Antibody Fv design against an Avibacterium sporulation protein

A lysine at the end of a helix stood out in the site on this Avibacterium sporulation protein, offering a positive charge to pair with, a hydrocarbon stem to lean on and a backbone open to hydrogen bonding.

Target sequence: MTKDSLGKFKLSNANANSKLPVVGNVTEYGDIKVNGIITVSKAKYPETATHINDAINKGHPNILTIDRKGAAKRRREALSNIPAKKGFDRDEYPPAMFAEGGKNSSIRYISPSDNRGAGSCIGIQCRKFNDGDKIKIEIRE

Starting Fv: VH: EVQLVESGGGLVQPGGSLRLSCAASGFTFNDESYHWVRQAPGKGLEWVARIFFFNLKTRYADSVKGRFTISADTSKNTAYLQMNSLRAEDTAVYYCSRDDDLIGLGLGVWGQGTLVTVSS VL: DIQMTQSPSSLSASVGDRVTITCRASQDIFSNLAWYQQKPGKAPKLLIYSASRLYSGVPSRFSGSRSGTDFTLTISSLQPEDFATYYCQQSGSLGLTFGQGTKVEIK

Predicted starting complex, target first:
């Protein structure tokens, strides 16, 4: 399955009751509707926020599909050729919990405290969504 | 260990063309990009262009847009700079450089530079 | 384009001095700021990446810091091999910009 040039997704598991409020929502990527927005604080998690911003600027997506059951495989694929570095975590964007992650994710060495804090923050915000739901990730202050 | 070797510099008349090459050795990551950076005699560093290996997207400095084209052959680990409509102000040492996105955008690997002289 | 204002353009210092060089970005670039050292006839060398991270093999007398859009390179105790030209470089967008450079000369 591939994403078309307009960013439209036709996922078979998109029939869950997880829907965006429809009124007033038009994304800059055409007709893609999202089930919610999650944020990462630049002030609290500066290294993760910088990595997210850089990855989006160079072409990684900011509308992501939750897929928890594929996460372990995508993490292995993303990190298979990236050595561990003492004092750092290997941050992935998109994160492995999203279908857009995996082998082609952007990888960056960042501090463990920033990575763990931001990862927890993302995870908490995503708990109300089901697999197949789409979210937009944004950087805030 | 990564090394970059530039080639293709030389003397060219205004309005002429040159193609620079930057051959890389060593391993690469998905999100690496290659850059051309130039330095006119006695002057500071000027970024010229970049290409991302993972999607071949490019960016150019305003001073070279429409005249220069960066490209890559990822199977050969080689980046190129096609320079057309050359002007005297393009005279510089041209460095190839590579970032390593694992550490953030910092140009950690540089070639030796190749001199381009645009003169009548 | 993001403009980088680097100061001073030159300075004279003695071995052992503390040297401070600054760059200001025209807009928020997060921590996307690198510092380079260049000696005549040589390619630049990366010193600091991500505003404050020391690049591999760089002596610990070099440090970088950020306050908003203001960035500082510090050499805590200048050594004879540190007489060179220093450049900051932003990568907050896909187009890069160097500062104009700071020549550090022997007093």
């Amino acid at each position: 399955m591939t994403k078309d040039s307009l960013g439209k997704f036709k996922l078979s598991n998109a029939n869950a009751n997880s829907k965006l409020p429809v009124v007033g929502n038009v994304t800059e990527y055409g007709d893609i509707k999202v089930n919610g927005i999650i944020t990462v604080s630049k002030a609290k998690y500066p290294e993760t926020a910088t990595h997210i911003n850089d990855a989006i600027n160079k072409g990684h997506p900011n509308i992501l599909t939750i897929d928890r059951k594929g996460a372990a495989k995508r993490r292995r694929e993303a990190l298979s050729n990236i050595p561990a570095k003492k004092g750092f975590d290997r941050d992935e964007y998109p994160p492995a919990m999203f279908a857009e992650g995996g082998k082609n994710s952007s990888i960056r060495y960042i501090s463990p405290s920033d990575n763990r804090g931001a990862g927890s923050c993302i995870g908490i915000q995503c708990r109300k969504f089901n697999d197949g739901d789409k979210i937009k990730i944004e950087i805030r202050e | 260990e990564v090394q970059l070797v530039e080639s293709g510099g030389g003397l060219v008349q205004p309005g002429g063309s040159l193609r620079l090459s930057c051959a890389a050795s060593g391993f690469t990551f998905n999100d690496e990009s290659y850059h051309w950076v130039r330095q006119a005699p006695g002057k500071g560093l000027e970024w010229v262009a970049r290409i991302f290996f993972f999607n071949l997207k490019t960016r150019y400095a305003d001073s070279v847009k429409g005249r220069f084209t960066i490209s890559a052959d990822t199977s050969k680990n080689t980046a190129y700079l096609q320079m057309n409509s050359l002007r005297a102000e393009d005279t510089a040492v041209y460095y190839c450089s590579r970032d390593d996105d694992l550490i953030g955008l910092g140009l950690g690997v540089w070639g030796q530079g190749t001199l381009v002289t645009v003169s009548s | 384009d993001i403009q980088m204002t680097q100061s001073p353009s030159s300075l004279s210092a003695s071995v052992g001095d503390r040297v401070t060089i600054t760059c200001r970005a025209s807009q928020d670039i997060f921590s996307n700021l690198a510092w380079y050292q260049q000696k005549p006839g040589k390619a630049p060398k990366l010193l600091i990446y991500s505003a404050s991270r020391l690049y591999s093999g760089v002596p610990s007398r070099f440090s970088g810091s950020r306050s908003g859009t203001d960035f500082t390179l510090t050499i805590s105790s200048l050594q004879p091999e540190d007489f060179a030209t220093y450049y900051c470089q932003q990568s907050g967008s896909l187009g890069l910009t160097f500062g104009q450079g700071t020549k550090v000369e022997i007093k």

All structures and changes in binding described here were computed, not measured. The prefixes H: and L: mark the binder's heavy and light chains, target residues have no prefix, and numbering is sequential along each chain. Initially the heavy chain surrounded that lysine, Lys58, and reached the Ser106 to Tyr109 strand, while the light chain covered Lys42 and the helix from Glu47 to Asn57. Each mutant was made from, and compared with, the best design so far, called the working design.

The first mutant had serine in place of both H:Asn30, which had hydrogen-bonded to the Lys103 backbone, and H:Asp101, which had formed salt bridges with Lys58 and Arg108. Predicted binding was much stronger, and this became the working design. H:Ser30 made no lasting contact, but H:Ser101 in CDR-H3 bonded to Ser106 and the Ile107 backbone, and H:Leu102 gained a backbone bond to Ile107. A smaller side chain may have let the loop fit the strand more closely.

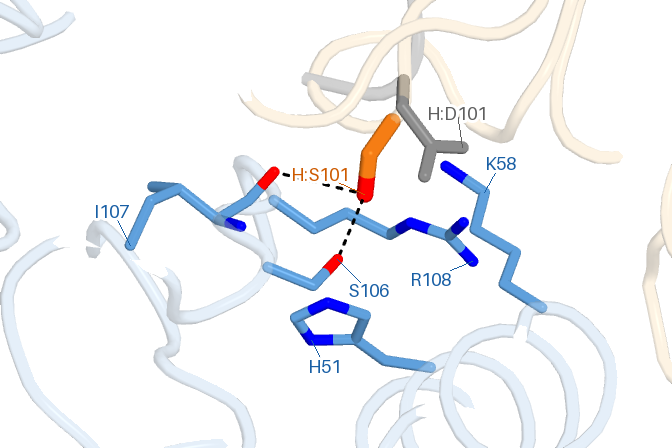
Serine (orange) in place of H:Asp101 (gray), with target residues Lys58, Ser106, Ile107 and Arg108 in blue. Each close-up shows one of several predicted models, with close polar atoms joined by dashes; the description keeps to bonds found in a majority of the models.

Next came leucine in place of L:Phe30, which had rested against Lys42, Ala49, Thr50, Asn53 and Ile139, and serine in place of L:Gly92, which had grazed Asp54 and Asn57. The pair was predicted to impair binding severely. L:Leu30 reached only Lys42 and L:Ser92 hardly met Asn57, so the lost packing probably went uncompensated.

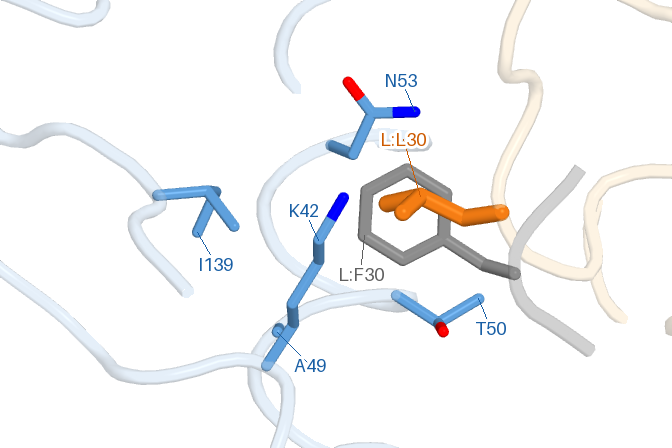
Leucine in place of L:Phe30, with Lys42, Ala49, Thr50, Asn53 and Ile139.

Asparagine in place of H:Asp31, a partner of Lys58, His60 and Ser106, was combined with isoleucine in place of L:Gly92, near Asp54 and Asn57. This mutant came out far behind in the prediction. H:Asn31 gained hydrogen bonds to the Asn104 and Ser105 backbones but lost the Lys58 salt bridge, and L:Ile92 found little to touch. Either the lost charge or the added bulk could have been responsible.

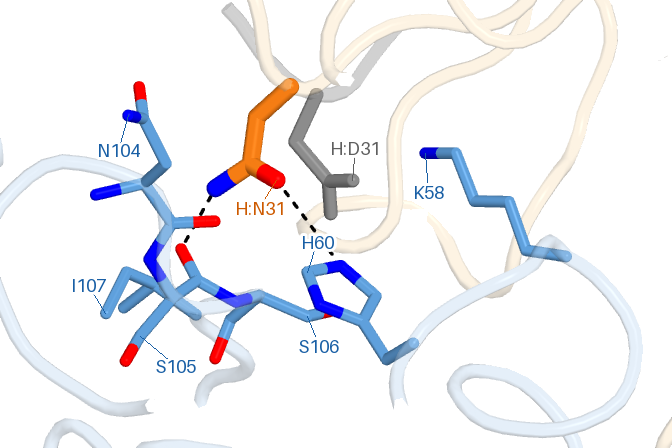
Asparagine in place of H:Asp31, with Lys58, His60, Asn104 and Ser105.

In CDR-H2, leucine went in place of H:Phe54, which had lain against His60, and asparagine in place of H:Lys57, which had brushed Lys58 and Gly59. The mutations were predicted to improve binding, and both were kept. The binder shifted, setting H:Leu54 against Asn104 and H:Asn57 against Gly59, while H:Arg50 bonded to the backbone of target Asn57 and Lys58. Removing a positive charge near Lys58 may have helped.

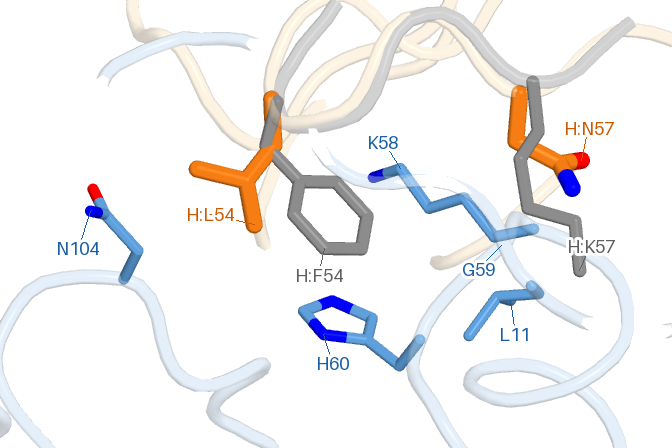
Leucine in place of H:Phe54 and asparagine in place of H:Lys57, with Gly59, His60 and Asn104, the old binder overlaid on the new pose.

Another mutant had phenylalanine in place of L:Arg53, which had bonded to the Tyr109 backbone, and aspartate in place of L:Gly92, whose backbone by then bonded to Asn53 and Asn57. Predicted binding was much weaker. L:Phe53 met Phe88, but the hydrogen bonds at both positions disappeared. An added carboxylate near Asp54 may also have been unfavorable.

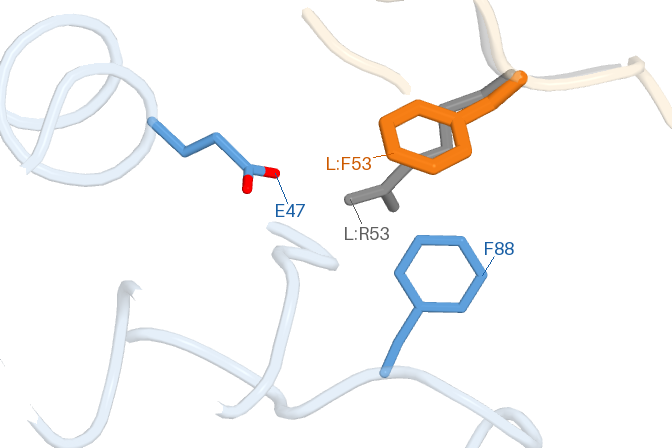
Phenylalanine in place of L:Arg53, with Glu47 and Phe88, the old binder overlaid on the new pose.

Glycine in place of H:Arg50 was tried with glutamate in place of L:Asp28 and phenylalanine in place of L:Leu94. The old residues had, respectively, bonded to the Asn57 and Lys58 backbone, paired with Lys42 and leaned on Asn57. The set was predicted to destabilize the complex greatly. H:Gly50 and L:Glu28 held no steady contact, and L:Phe94 only skimmed Asn57. Keeping the negative charge was apparently insufficient to preserve the Lys42 salt bridge.

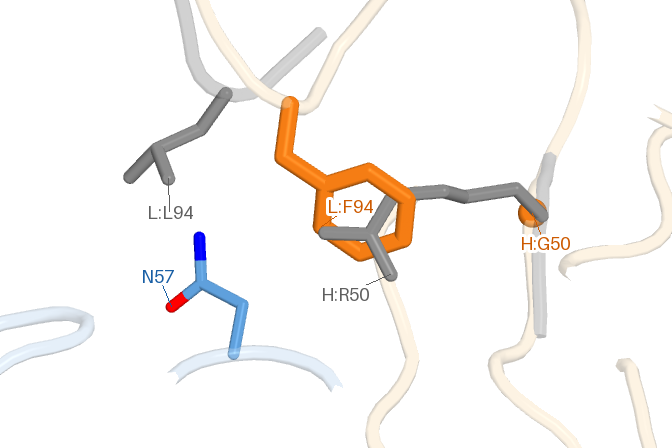
Glycine in place of H:Arg50 and phenylalanine in place of L:Leu94, with target Asn57, the old binder overlaid on the new pose.

Leucine in place of L:Phe30, on the patch around Thr50, was then paired with tyrosine in place of L:Leu94, on Asn57. The prediction put this mutant far behind. L:Leu30 retained most of the patch but lost Ile139, and L:Tyr94 scarcely reached Asn57, suggesting that a bulky ring fitted poorly there.

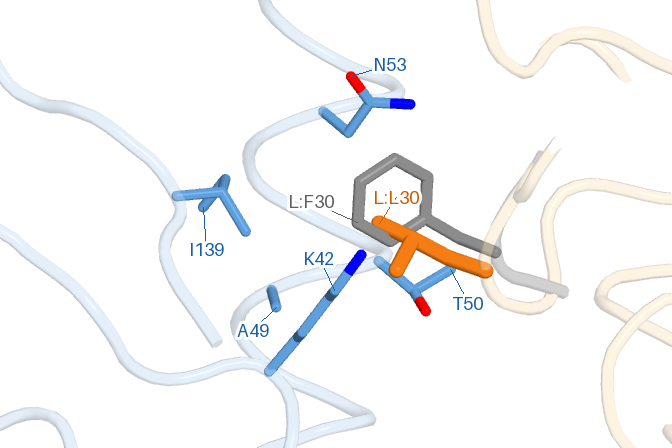
Leucine in place of L:Phe30, shown with Lys42, Thr50, Asn53 and Ile139.

The same two mutations were joined by tryptophan in place of H:Phe52, which had covered Lys58, Gly59 and His60. Predicted binding was weaker than for the working design. H:Trp52 covered the same residues, L:Leu30 touched Lys42 and Thr50, and L:Tyr94 had no steady partner. The deficit was milder than without tryptophan, hinting that the larger ring helped.

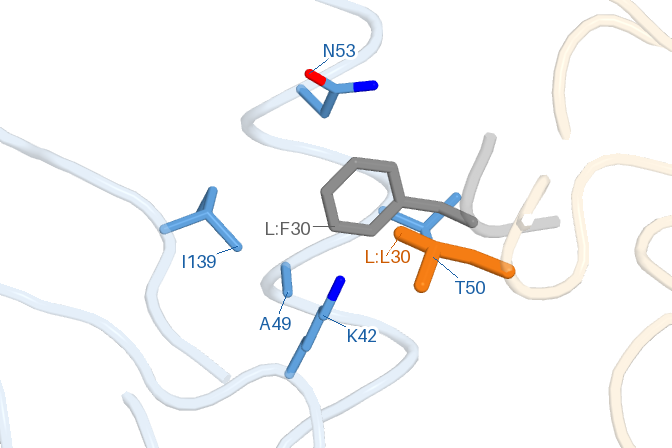
Leucine in place of L:Phe30, alongside Lys42, Ala49, Thr50 and Asn53.

In CDR-L1, glutamine went in place of L:Asp28, the salt-bridge partner of Lys42, and threonine in place of L:Ser31, whose backbone had bonded to Thr50. Together they were predicted to be deleterious. The binder shifted and neither new residue held a contact. A neutral amide cannot form a salt bridge, which plausibly contributed.

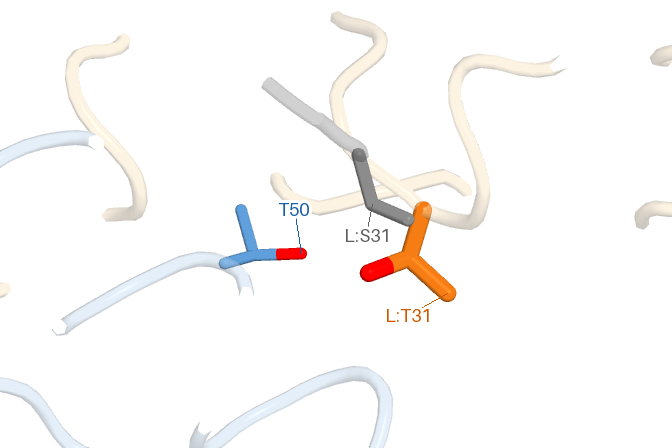
Threonine in place of L:Ser31, with Thr50.

The next mutant carried phenylalanine in place of H:Arg59, then without a steady partner, valine in place of L:Phe30, on the Thr50 patch, and arginine in place of L:Leu94, on Asn57. It came out behind in the prediction. H:Phe59 stayed unengaged and L:Arg94 still met Asn57, but L:Val30 touched only Lys42 and Pro46. Valine was probably too short to span the patch.

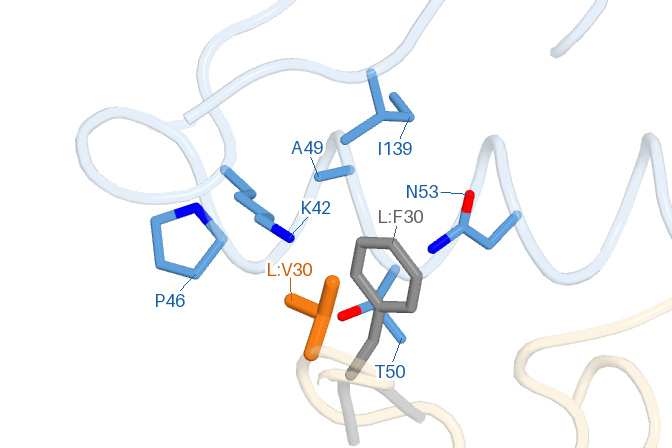
Valine in place of L:Phe30, with Lys42, Pro46, Thr50 and Asn53.

Tryptophan in place of H:Phe52, over Lys58 to His60, and leucine in place of L:Phe30, on the Thr50 patch, returned with leucine in place of L:Ser31, which had bonded to Thr50. This combination was predicted to stabilize the complex and became the working design. H:Trp52 lay on Lys58, and L:Leu30 on Lys42, Thr50 and Asn53. L:Leu31 kept the backbone bond and added packing against Pro46, Glu47 and Thr50. That coverage may have offset the smaller neighbor, although this mutant also retained L:Leu94, unlike the earlier one with tryptophan.

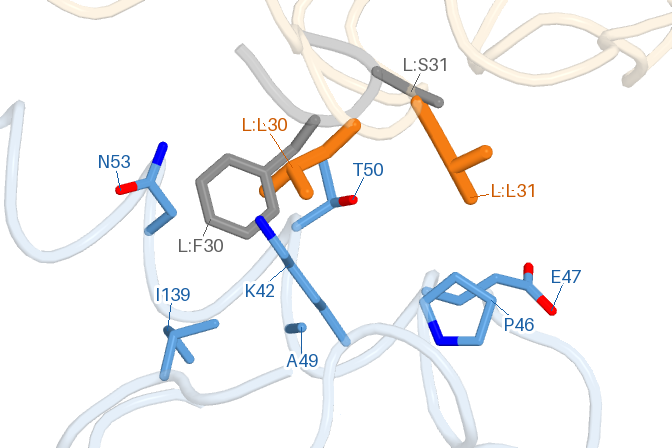
Leucine in place of both L:Phe30 and L:Ser31, with Lys42, Pro46, Glu47, Thr50 and Asn53.

Aspartate then went in place of H:Glu32, and serine in place of both L:Asn32 and L:Gly92. Of these, only L:Asn32 had held a steady contact, a hydrogen bond to Asp54. Predicted binding was stronger, and all three were carried forward. H:Asp32 formed a salt bridge with Lys58, the L:Ser92 backbone bonded to Asn53 and Asn57, and H:Leu54 settled against Lys58 and His60. L:Ser32 only grazed Thr50 and Asp54, so the gains presumably outweighed its lost bond.

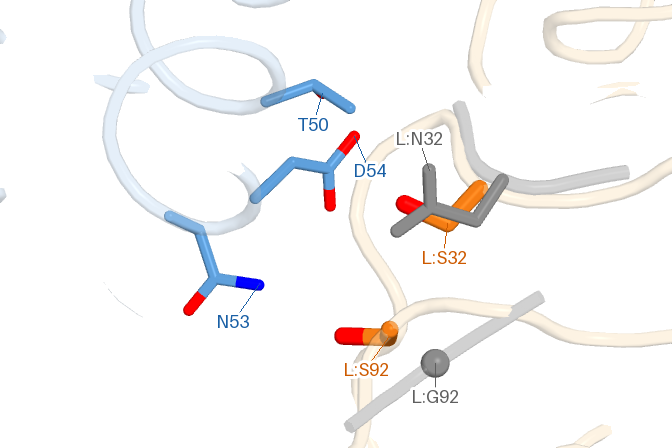
Serine in place of both L:Asn32 and L:Gly92, with Thr50, Asn53 and Asp54.

An aromatic set followed: tyrosine in place of H:Leu54 (on Lys58 and His60), tryptophan in place of L:Leu31 (on Pro46, Glu47 and Thr50) and tyrosine in place of L:Leu94 (on Asn57). It was predicted to impair binding. The binder adopted a different pose, with H:Tyr54 on Asn104, L:Trp31 off Glu47 and L:Tyr94 disengaged. The rings may have been too large for the previous arrangement.

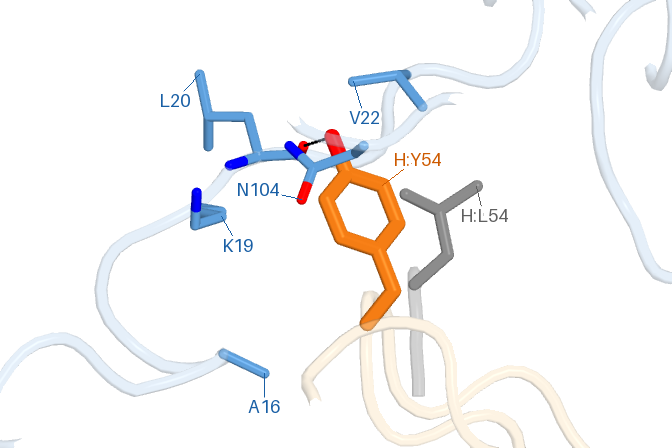
Tyrosine in place of H:Leu54, with Lys19, Leu20 and Asn104, the old binder overlaid on the new pose.

Alanine in place of H:Leu102, which had nestled among Ile82, Ile107, Arg108 and Tyr109, came with histidine in place of L:Ser32, near Thr50 and Asp54, and asparagine in place of L:Ser92, bonded to Asn53 and Asn57. The mutations were predicted to be strongly deleterious. H:Ala102 kept only Tyr109, L:Asn92 lost the backbone bonds, and the H:Asp32 salt bridge broke, although L:His32 gained helix contacts. Lost hydrophobic packing was a likely contributor.

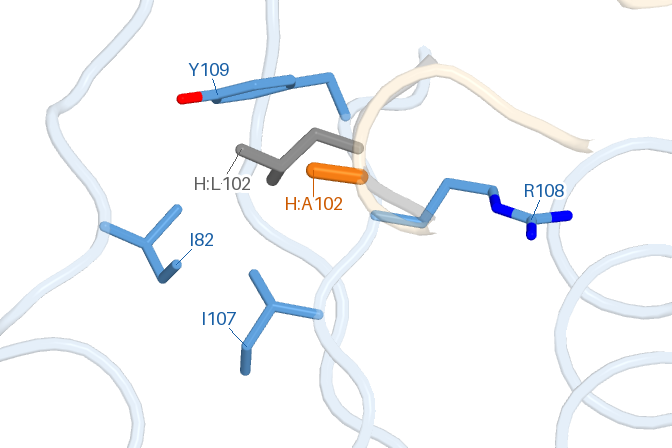
Alanine in place of H:Leu102, with Ile82, Ile107, Arg108 and Tyr109.

Leucine in place of H:Thr58, which had brushed Asn17, was combined with lysine in place of L:Asp28, paired with Lys42, and asparagine in place of L:Leu94, on Asn57. Predicted binding was weaker. H:Leu58 had no steady partner, L:Lys28 merely grazed Glu141, and L:Asn94 hardly reached Asn57. Reversing the charge beside Lys42 probably turned attraction into repulsion.

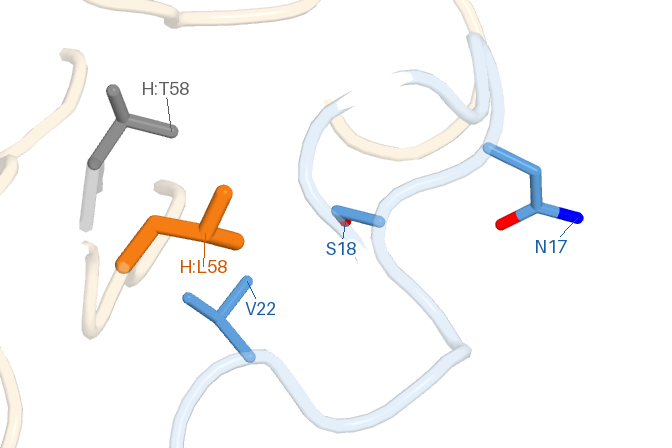
Leucine in place of H:Thr58, with Asn17, Ser18 and Val22.

The best design overall carried H:Ser30, H:Asp32, H:Trp52, H:Leu54, H:Asn57, H:Ser101, L:Leu30, L:Leu31, L:Ser32 and L:Ser92. Its predicted binding was much stronger than that of the starting Fv, and its interface was modelled with confidence.

Final Fv: VH: EVQLVESGGGLVQPGGSLRLSCAASGFTFSDDSYHWVRQAPGKGLEWVARIWFLNLNTRYADSVKGRFTISADTSKNTAYLQMNSLRAEDTAVYYCSRDDSLIGLGLGVWGQGTLVTVSS VL: DIQMTQSPSSLSASVGDRVTITCRASQDILLSLAWYQQKPGKAPKLLIYSASRLYSGVPSRFSGSRSGTDFTLTISSLQPEDFATYYCQQSSSLGLTFGQGTKVEIK

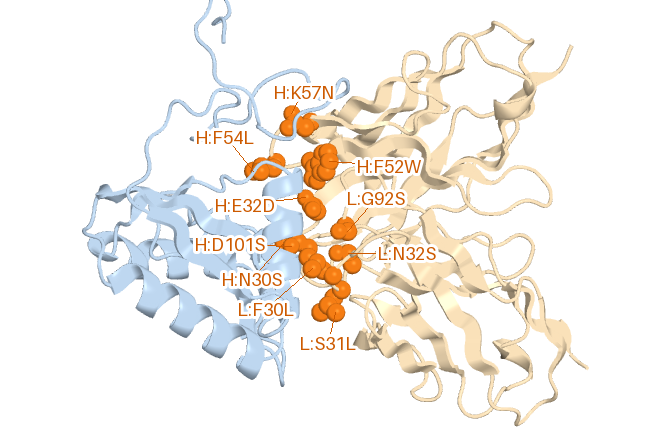
The whole final complex, with the target pale blue, the binder pale orange and side chains that differ from the start as orange spheres.

Because mutations came in groups, preferences at single positions remained inferences. Along the Ser106 to Tyr109 strand, the predictions favored a small polar residue at H:101 beside a substantial hydrophobic one, H:Leu102. Around Lys58 they favored an aromatic ring at H:52, leucine at H:54 and a short acid at H:32. Across Lys42 and the helix they favored aspartate at L:28, leucine at L:94, small residues at L:32 and L:92, and broad nonpolar coverage from either L:Phe30 or leucines at both L:30 and L:31. They disfavored combinations that trimmed H:Leu102, broke the Lys42 salt bridge, shrank L:30 without adding packing next door, enlarged L:92 beyond serine or put an aromatic ring at L:94.